The target is a YchJ-like middle NTF2-like domain-containing protein from Gammaproteobacteria.

Target sequence: MCFCGNTQTFEQCCKPFITGQTTPINSEQLMRSRFSAYCTQEGQYILDTYASQTRSDHTVEDILVFAKQVSFINLDVIDTDENTEYQYVEFKAYYIEGTQLSALHERSRFIKEGDQWLYLDGELYPTESKKVSRNDPCPCLSGKKFKKCHG

Starting minibinder: KETKEEQEERIASMIREFKKAIKKKDKKGKYRAFAEIMRYGAKNKHLFGAVKKVYLKVLQNKRLRKRFSPVLKKYEKFIKKFAF

Here is the predicted structure of the unmutated complex.
């Protein structure tokens, strides 16, 4: 199973996008590949997939500040909207920080530049964090107890 | 003129004061600290990761979200540009 939640392996699903072997054909593939890049700390891919109008506002270093402070464990794609000018993906990206399970709930907007779908901006929604007990199953669904996995 | 390293230490210090104010339940102190983090972060875009994390922590706490709504709204466009 890929980091992004697809049933294919990472090597078959998102890695070809991250390494540049293939290009996402829609915003959902792009979003899933960006999540996998956060999981694998491929900051250059995240930088390169920002829309050109905002790309210079980022650095690989700044992108990785957040990605290195948490453990991303699961992606839930809630909705997609594939209109002609912009495409949208609403998702929850789940992550662990210490003993807290949190979600980044966002409706991201994507724009096509030439043949590439690129991340433009996103609207953040409120979520609730919750504590994970040491003996609970790990939220990553590995089958391990939290203390033996992400705890 | 601050170096990048000095700016990183300064934002870290501001975040520590914010967390301290939350623990003490210092209503005015935590509002002021959050507002300062957002103002300083918006001026120093390379601090985006730290600013985003603090913004998310406020957004994910029902009580803080209500109390800090004016600050959240003020920086919504900044965060929207630098979201995921």
């Amino acid at each position: 199973m890929c980091f992004c939640g697809n049933t294919q392996t990472f090597e078959q699903c998102c890695k070809p996008f991250i390494t540049g072997q293939t290009t996402p054909i829609n915003s959902e593939q792009l979003m899933r590949s960006r999540f996998s890049a956060y999981c694998t700390q491929e900051g250059q891919y995240i930088l390169d997939t920002y829309a050109s109008q905002t790309r210079s506002d980022h650095t690989v270093e700044d992108i990785l500040v957040f990605a290195k402070q948490v453990s991303f464990i699961n992606l839930d794609v809630i909705d997609t909207d594939e209109n002609t000018e912009y495409q949208y993906v609403e998702f929850k990206a789940y992550y662990i920080e210490g003993t807290q399970l949190s979600a980044l709930h966002e409706r991201s907007r994507f724009i096509k530049e030439g043949d590439q779908w690129l991340y433009l901006d996103g609207e953040l929604y409120p979520t609730e964090s919750k504590k994970v007990s040491r003996n609970d199953p790990c939220p990553c669904l590995s089958g391990k107890k939290f203390k033996k996995c992400h705890g | 003129k601050e170096t990048k390293e000095e700016q990183e230490e300064r934002i870290a210090s501001m975040i520590r004061e914010f967390k301290k104010a939350i623990k003490k339940k210092d209503k005015k102190g935590k509002y002021r600290a959050f507002a300062e983090i957002m103002r300083y972060g918006a001026k120093n875009k390379h601090l985006f990761g730290a600013v985003k994390k603090v913004y998310l922590k406020v957004l994910q706490n029902k009580r803080l979200r209500k109390r800090f709504s004016p600050v959240l709204k003020k920086y919504e466009k900044f965060i929207k540009k630098f979201a995921f």

Every structure and outcome here is a computational prediction, and none has been confirmed by experiment.

We begin with the binder mutant K4E+A50I+L59I+K81E. L59, in helix 3, rests against target L124 and P126. The other three make only glancing contact: K4 with target E61, A50 with target V65, and K81 with target H58, L120 and D121. Predicted affinity falls, so the starting design remains the current lead. The complex cannot be modelled reliably, but new glutamates near target acids and a reshaped side chain at 59 are both plausible costs.

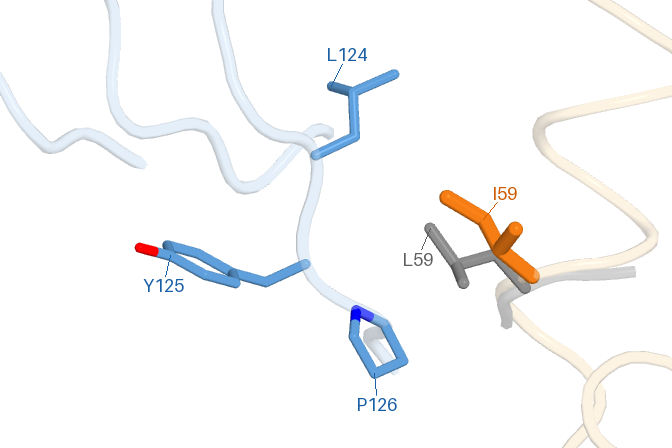
L59I beside target L124, Y125 and P126, with the old side chain in gray, the new one in orange and target residues in blue. In every panel, a dashed line is a polar contact in that particular model; the text counts only contacts that most of the models share.

A83R+F84L changes the binder's tail. A83 lies against target G122 and L124, while F84 sits among target M31, R34, F35, Y38, F72, F91 and L104. This mutant is predicted to bind more weakly. R83 reaches target E106 and Y119, and L84 keeps the backbone hydrogen bonds but loses M31 and F35. Binder Y55 and L56 also leave target L124. Leucine may fill this aromatic pocket less well, though arginine could share the blame.

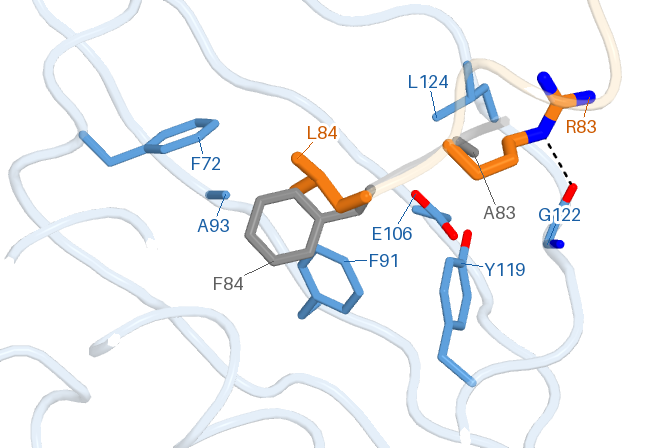
F84L and A83R with target F72, F91, A93, E106, Y119, G122 and L124.

K53R+Y55W edits helix 3. K53 touches target F66, hydrogen-bonds to Q69 and forms a salt bridge with E97, and Y55 leans on target L124. Predicted affinity holds about level, and the lead stays. R53 keeps the salt bridge without the hydrogen bond to Q69, and W55 still meets L124. Each replacement preserves the basic chemistry, which probably explains the tolerance.

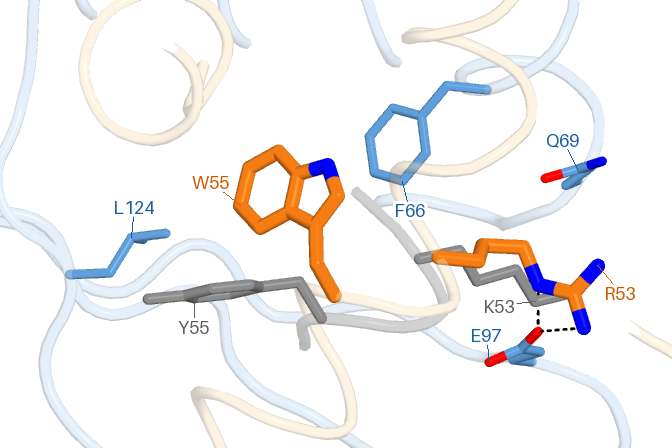
K53R and Y55W with target F66, Q69, E97 and L124.

Next comes L56V+F84Y. Binder L56 nestles among target F66, L104 and L124, and F84 occupies its pocket. The calculation strongly disfavors this mutant and finds no dependable binding arrangement. Valine has less reach than leucine, and tyrosine brings a hydroxyl into largely nonpolar surroundings, so either could be responsible.

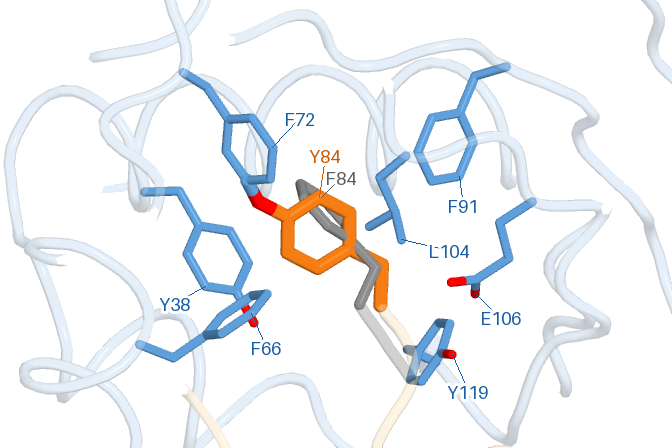
F84Y with target Y38, F66, F72, F91, L104, E106 and Y119.

A50V+F84H pairs the alanine that grazes target V65 with that same pocket phenylalanine. Predicted affinity falls sharply, and the binder's placement becomes uncertain. Histidine is smaller and more polar than phenylalanine, so it may suit the pocket poorly, although its effect cannot be separated from the valine's.

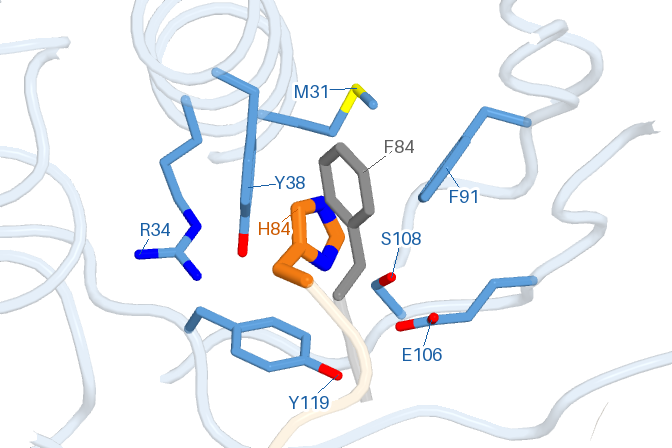
F84H with target M31, R34, Y38, F91, E106, S108 and Y119.

In L56V+K62L, we return to the leucine among target F66, L104 and L124, along with a helix 4 lysine that just brushes target E128. The mutant is predicted to bind much more weakly, with no trustworthy structure. Both mutants carrying L56V have now fared badly, which suggests, without isolating it, that this hydrophobic patch needs leucine's reach.

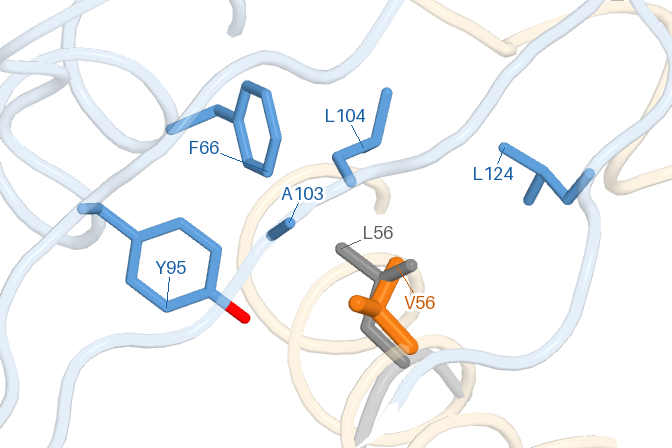
L56V with target F66, Y95, A103, L104 and L124.

Now consider K4Y+H46R+K57R+L59T. Binder K4 and H46 skim target E61 and D62, respectively, K57 forms a salt bridge with target E97, and L59 covers target L124 and P126. This combination underperforms in silico and yields no reliable complex. Threonine offers less nonpolar surface than leucine, a possible cost among several simultaneous edits.

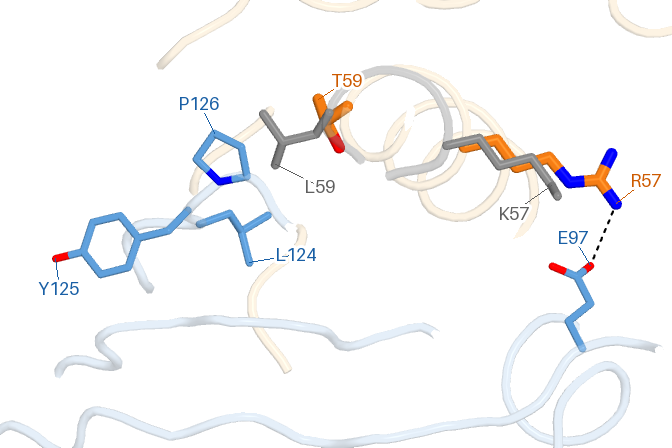
L59T and K57R with target E97, L124, Y125 and P126.

L56A+F84Y revisits the leucine beside target F66 and L104 and the phenylalanine beside target Y38 and F91. Predicted affinity falls, and again the binding geometry is unresolved. Alanine would leave much of the leucine's space empty, while the tyrosine hydroxyl may be hard to accommodate.

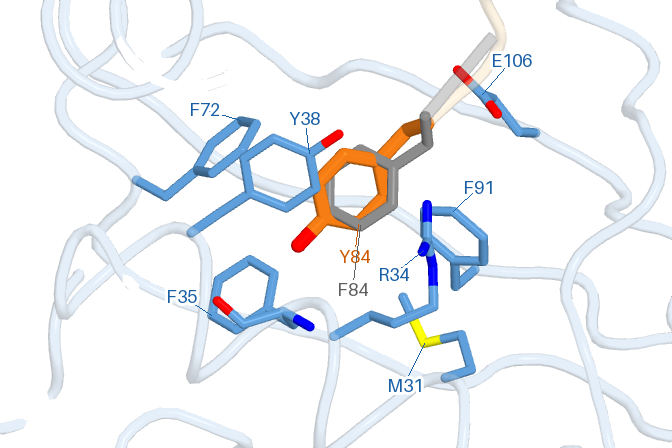
F84Y with target M31, R34, F35, Y38, F72, F91 and E106.

F48L+K62N moves to the margins. Binder F48, in helix 3, has no consistent partner, and K62 only grazes target E128. The mutant is predicted to bind more tightly and becomes the current lead. L48 lightly touches target D57, H58 and D62, while N62 hydrogen-bonds to E128 through both backbone and side chain. Securing that target loop may supply the gain, though the leucine could contribute.

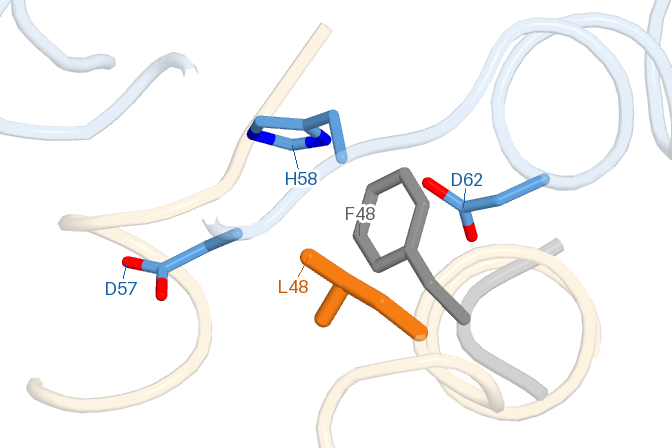
F48L with target D57, H58 and D62.

On that background we try K53H+Q60N. Binder K53 engages target Q69 and E97, and Q60, also in helix 3, hydrogen-bonds to target Y95 and the backbones of A103 and S129. Predicted affinity rises, and both edits join the lead. H53 hydrogen-bonds to Q69 and E97 and rests against F66. N60 gives up Y95 but keeps A103 and S129 and adds hydrogen bonds to T127. The shorter amide seems to fit this loop well, but the credit belongs to the pair.

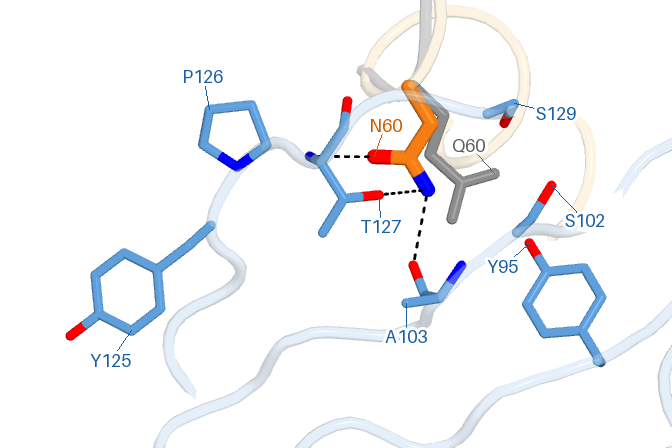
Q60N with target Y95, S102, A103, Y125, P126, T127 and S129.

The next mutant is K20R+I22V+G49Q+F82L. Binder K20 and I22, in helix 1, have no regular target contact. The backbone of G49, in helix 3, hydrogen-bonds to target D62, and F82 in the tail lies against target D57 and H58. The calculation disfavors this set. Q49 reaches target Y50, H58, D62 and I63, but L82 disengages and binder L56 loses target F66. A side chain at 49 may crowd the helix, or the ring at 82 may be missed.

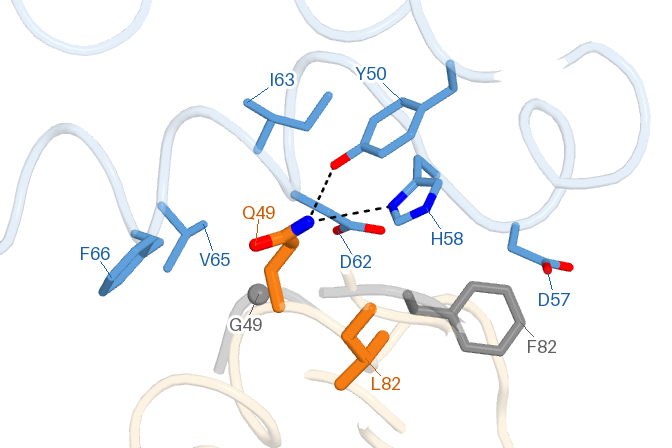
G49Q and F82L with target Y50, D57, H58, D62, I63, V65 and F66.

L48Y+A50L enlarges two lightly engaged binder residues, L48 near target D57, H58 and D62, and A50 near target V65. The calculation sees little difference, so neither edit is kept. Y48 remains peripheral and L50 settles against V65, while binder H53 and Y55 lose target F66 and L124. The gains and losses may simply cancel.

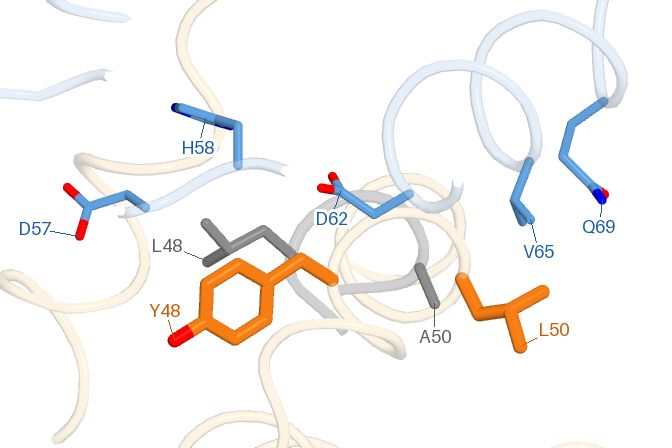
L48Y and A50L with target D57, H58, D62, V65 and Q69.

K45E+K80Q replaces two binder lysines. K45, in helix 3, forms a salt bridge with target D57, and K80, in helix 4, lies along target D121 and G122, with a backbone hydrogen bond to the latter. Predicted affinity is essentially unchanged, and the lead stands. Yet E45 puts like charge near D57, and Q80 comes away from the target. These lysine contacts apparently contribute little, perhaps because water competes for them.

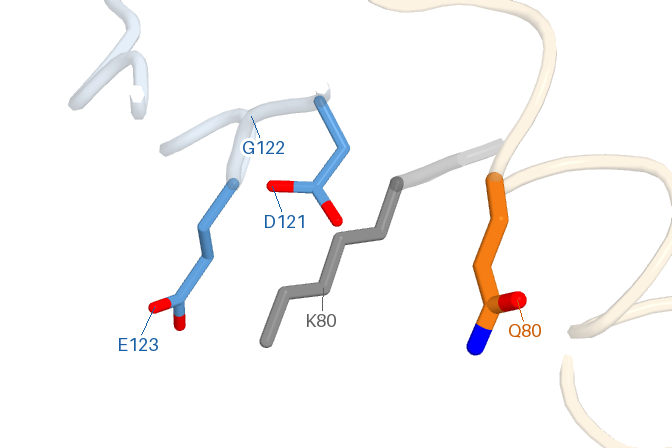
K80Q with target D121, G122 and E123.

With N60Q+A83K, we edit the asparagine bonded to target A103, T127 and S129 and the alanine resting on target G122. The mutant underperforms in silico. Q60 bonds to Y95, S102, A103 and S129 but no longer hydrogen-bonds to T127. K83 stretches across target Y50, H58 and neighboring residues, while binder K80 loses its backbone bond to G122. The result fits a preference for asparagine at 60, and long, basic residues at 83 have now appeared in two unfavorable mutants.

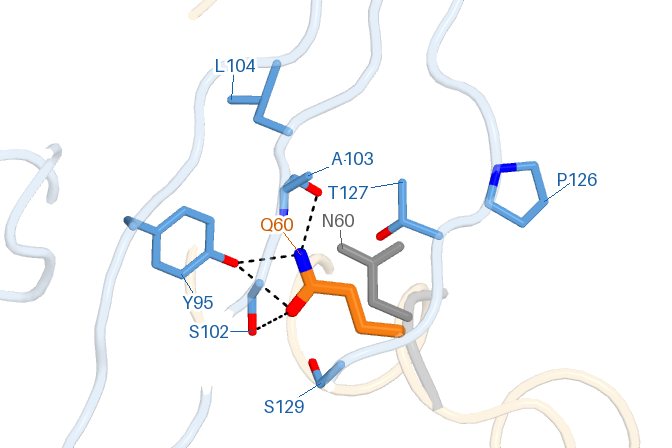
N60Q with target Y95, S102, A103, L104, P126, T127 and S129.

A50G+L59A trims the binder alanine near target V65 and the leucine against target P126. Predicted affinity drops steeply. G50 makes only faint contact, A59 leaves P126 and merely brushes T127, and binder Y55 loses target L124. The missing nonpolar contact is a likely cause, and glycine may also destabilize helix 3.

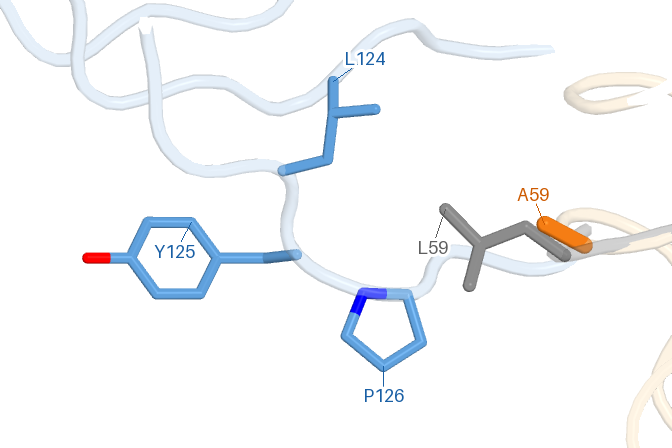
L59A with target L124, Y125 and P126.

N60W+K80R again involves the asparagine linking target A103, T127 and S129, this time with the lysine beside target D121 and G122. It is predicted to bind far more weakly. W60 lies against Y95, S102 and T127 with none of the former hydrogen bonds, and R80 has no lasting partner. Since losing the contacts at 80 was tolerated earlier, the broken polar network at 60 is the likelier explanation.

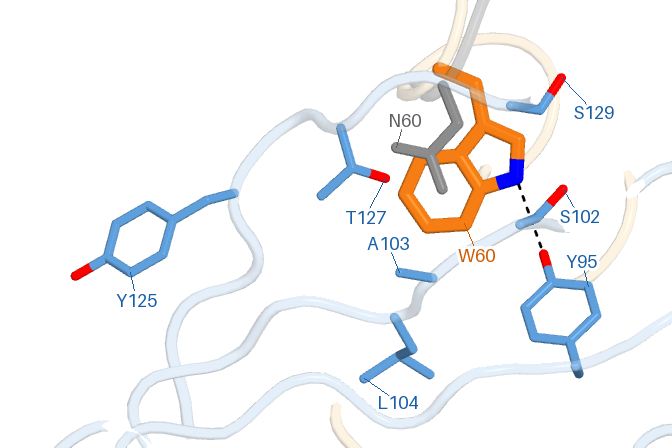
N60W with target Y95, S102, A103, L104, Y125, T127 and S129.

We turn to I22V+N62R+R65Y+A83T. Binder I22 has no steady partner, N62 hydrogen-bonds to target E128, R65 in helix 4 rests on target P126, and A83 touches target G122. This mutant outperforms the lead in silico and replaces it. V22 stays out of contact, R62 bonds to E128 through its backbone, and Y65 lies against P126. T83 hydrogen-bonds to target Y50 and H58 and touches Y119 and D121, while binder L59 gains a backbone bond to target T127. A compact hydroxyl-bearing residue at 83 and a ring against proline both make chemical sense, though neither is tested alone.

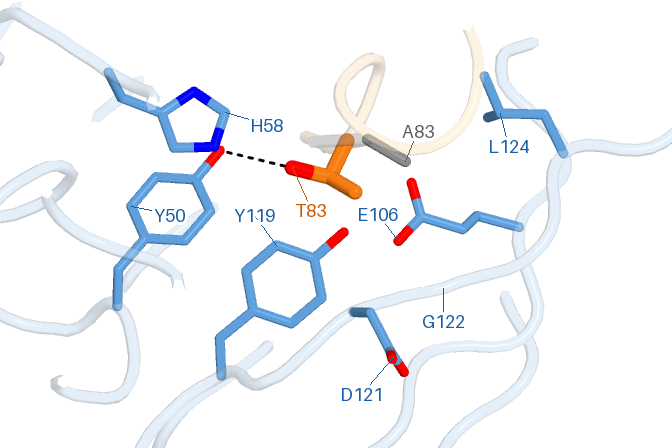
A83T with target Y50, H58, E106, Y119, D121, G122 and L124.

K57L+R62W alters the binder lysine paired with target E97 and the arginine whose backbone bonds to target E128. Predicted affinity falls. L57 only grazes E97, whereas W62 retains the backbone bond. Losing the salt bridge is the most evident cost, though removing positive charge near E128 may also matter.

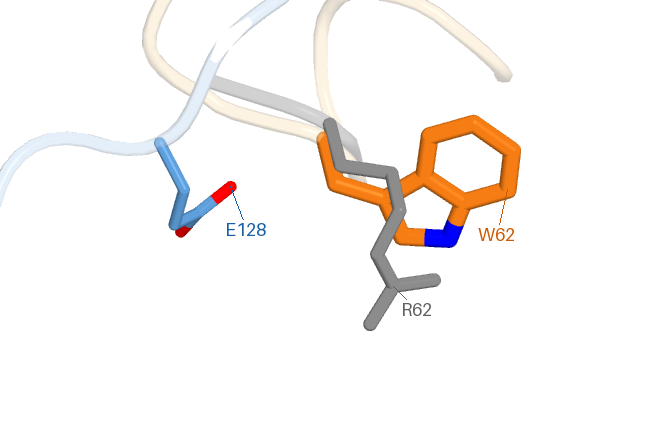
R62W with target E128.

In K4R+G49D, binder K4 starts at the fringe of target E61, and G49 sits lightly against target D62 and V65. The mutant is disfavored by the calculation. R4 finds no consistent partner, and D49 presses a negative charge against D62. Repulsion is plausible, but neutral glutamine here also came in an unfavorable mutant, so limited room may be the shared problem.

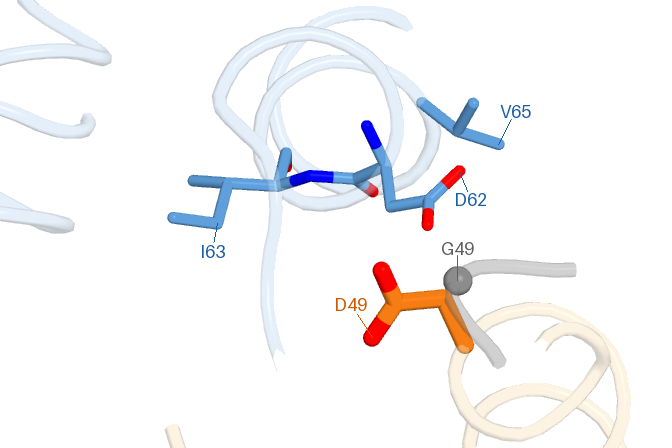
G49D with target D62, I63 and V65.

The best design overall is therefore the lead established by I22V+N62R+R65Y+A83T. Relative to the start, it carries I22V+F48L+K53H+Q60N+K62R+R65Y+A83T. It is predicted to bind much more tightly, and its interface is modelled with confidence.

Final sequence: KETKEEQEERIASMIREFKKAVKKKDKKGKYRAFAEIMRYGAKNKHLLGAVKHVYLKVLNNRRLYKRFSPVLKKYEKFIKKFTF

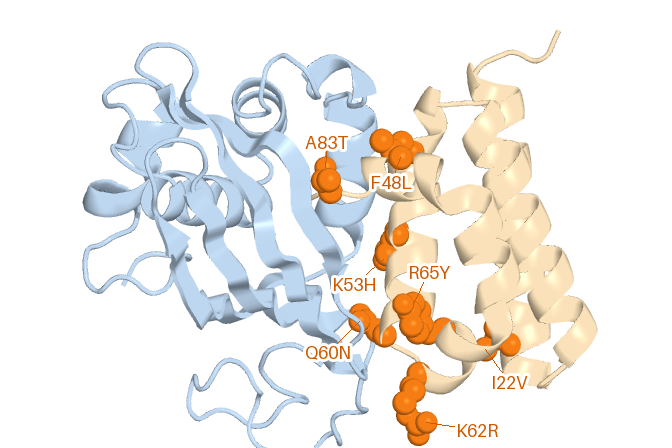
The whole final complex, with the target in pale blue, the binder in pale orange and side chains that differ from the start as orange spheres.

So what does this target want from a binder? With the caution that edits always came in groups, the predictions favor keeping three hydrophobic anchors. Binder F84 ends up among target Y38, F66, L104 and L124, L56 meets target F66 and L104, and L59 covers target L124, Y125 and P126. Every mutant that changed one of these ranked lower, even with a similar side chain.

Around those anchors, the predictions favor compact hydrogen-bonding residues: histidine at binder position 53 for target E97 and neighboring Q69, asparagine at 60 for target Y95, A103 and T127, and threonine at 83 for target Y50 and H58. They also support lysine at 57 opposite target E97, aromatic rings at 55 and 65 against target L124 and P126, and asparagine or arginine at 62 beside target E128. Binder positions 45 and 80 appear more forgiving.

The choices to avoid, according to these calculations, are smaller or more polar anchors, a bulky ring at 60, long basic side chains at 83, and glutamine or aspartate in place of the glycine at 49, where helix 3 passes close to target D62.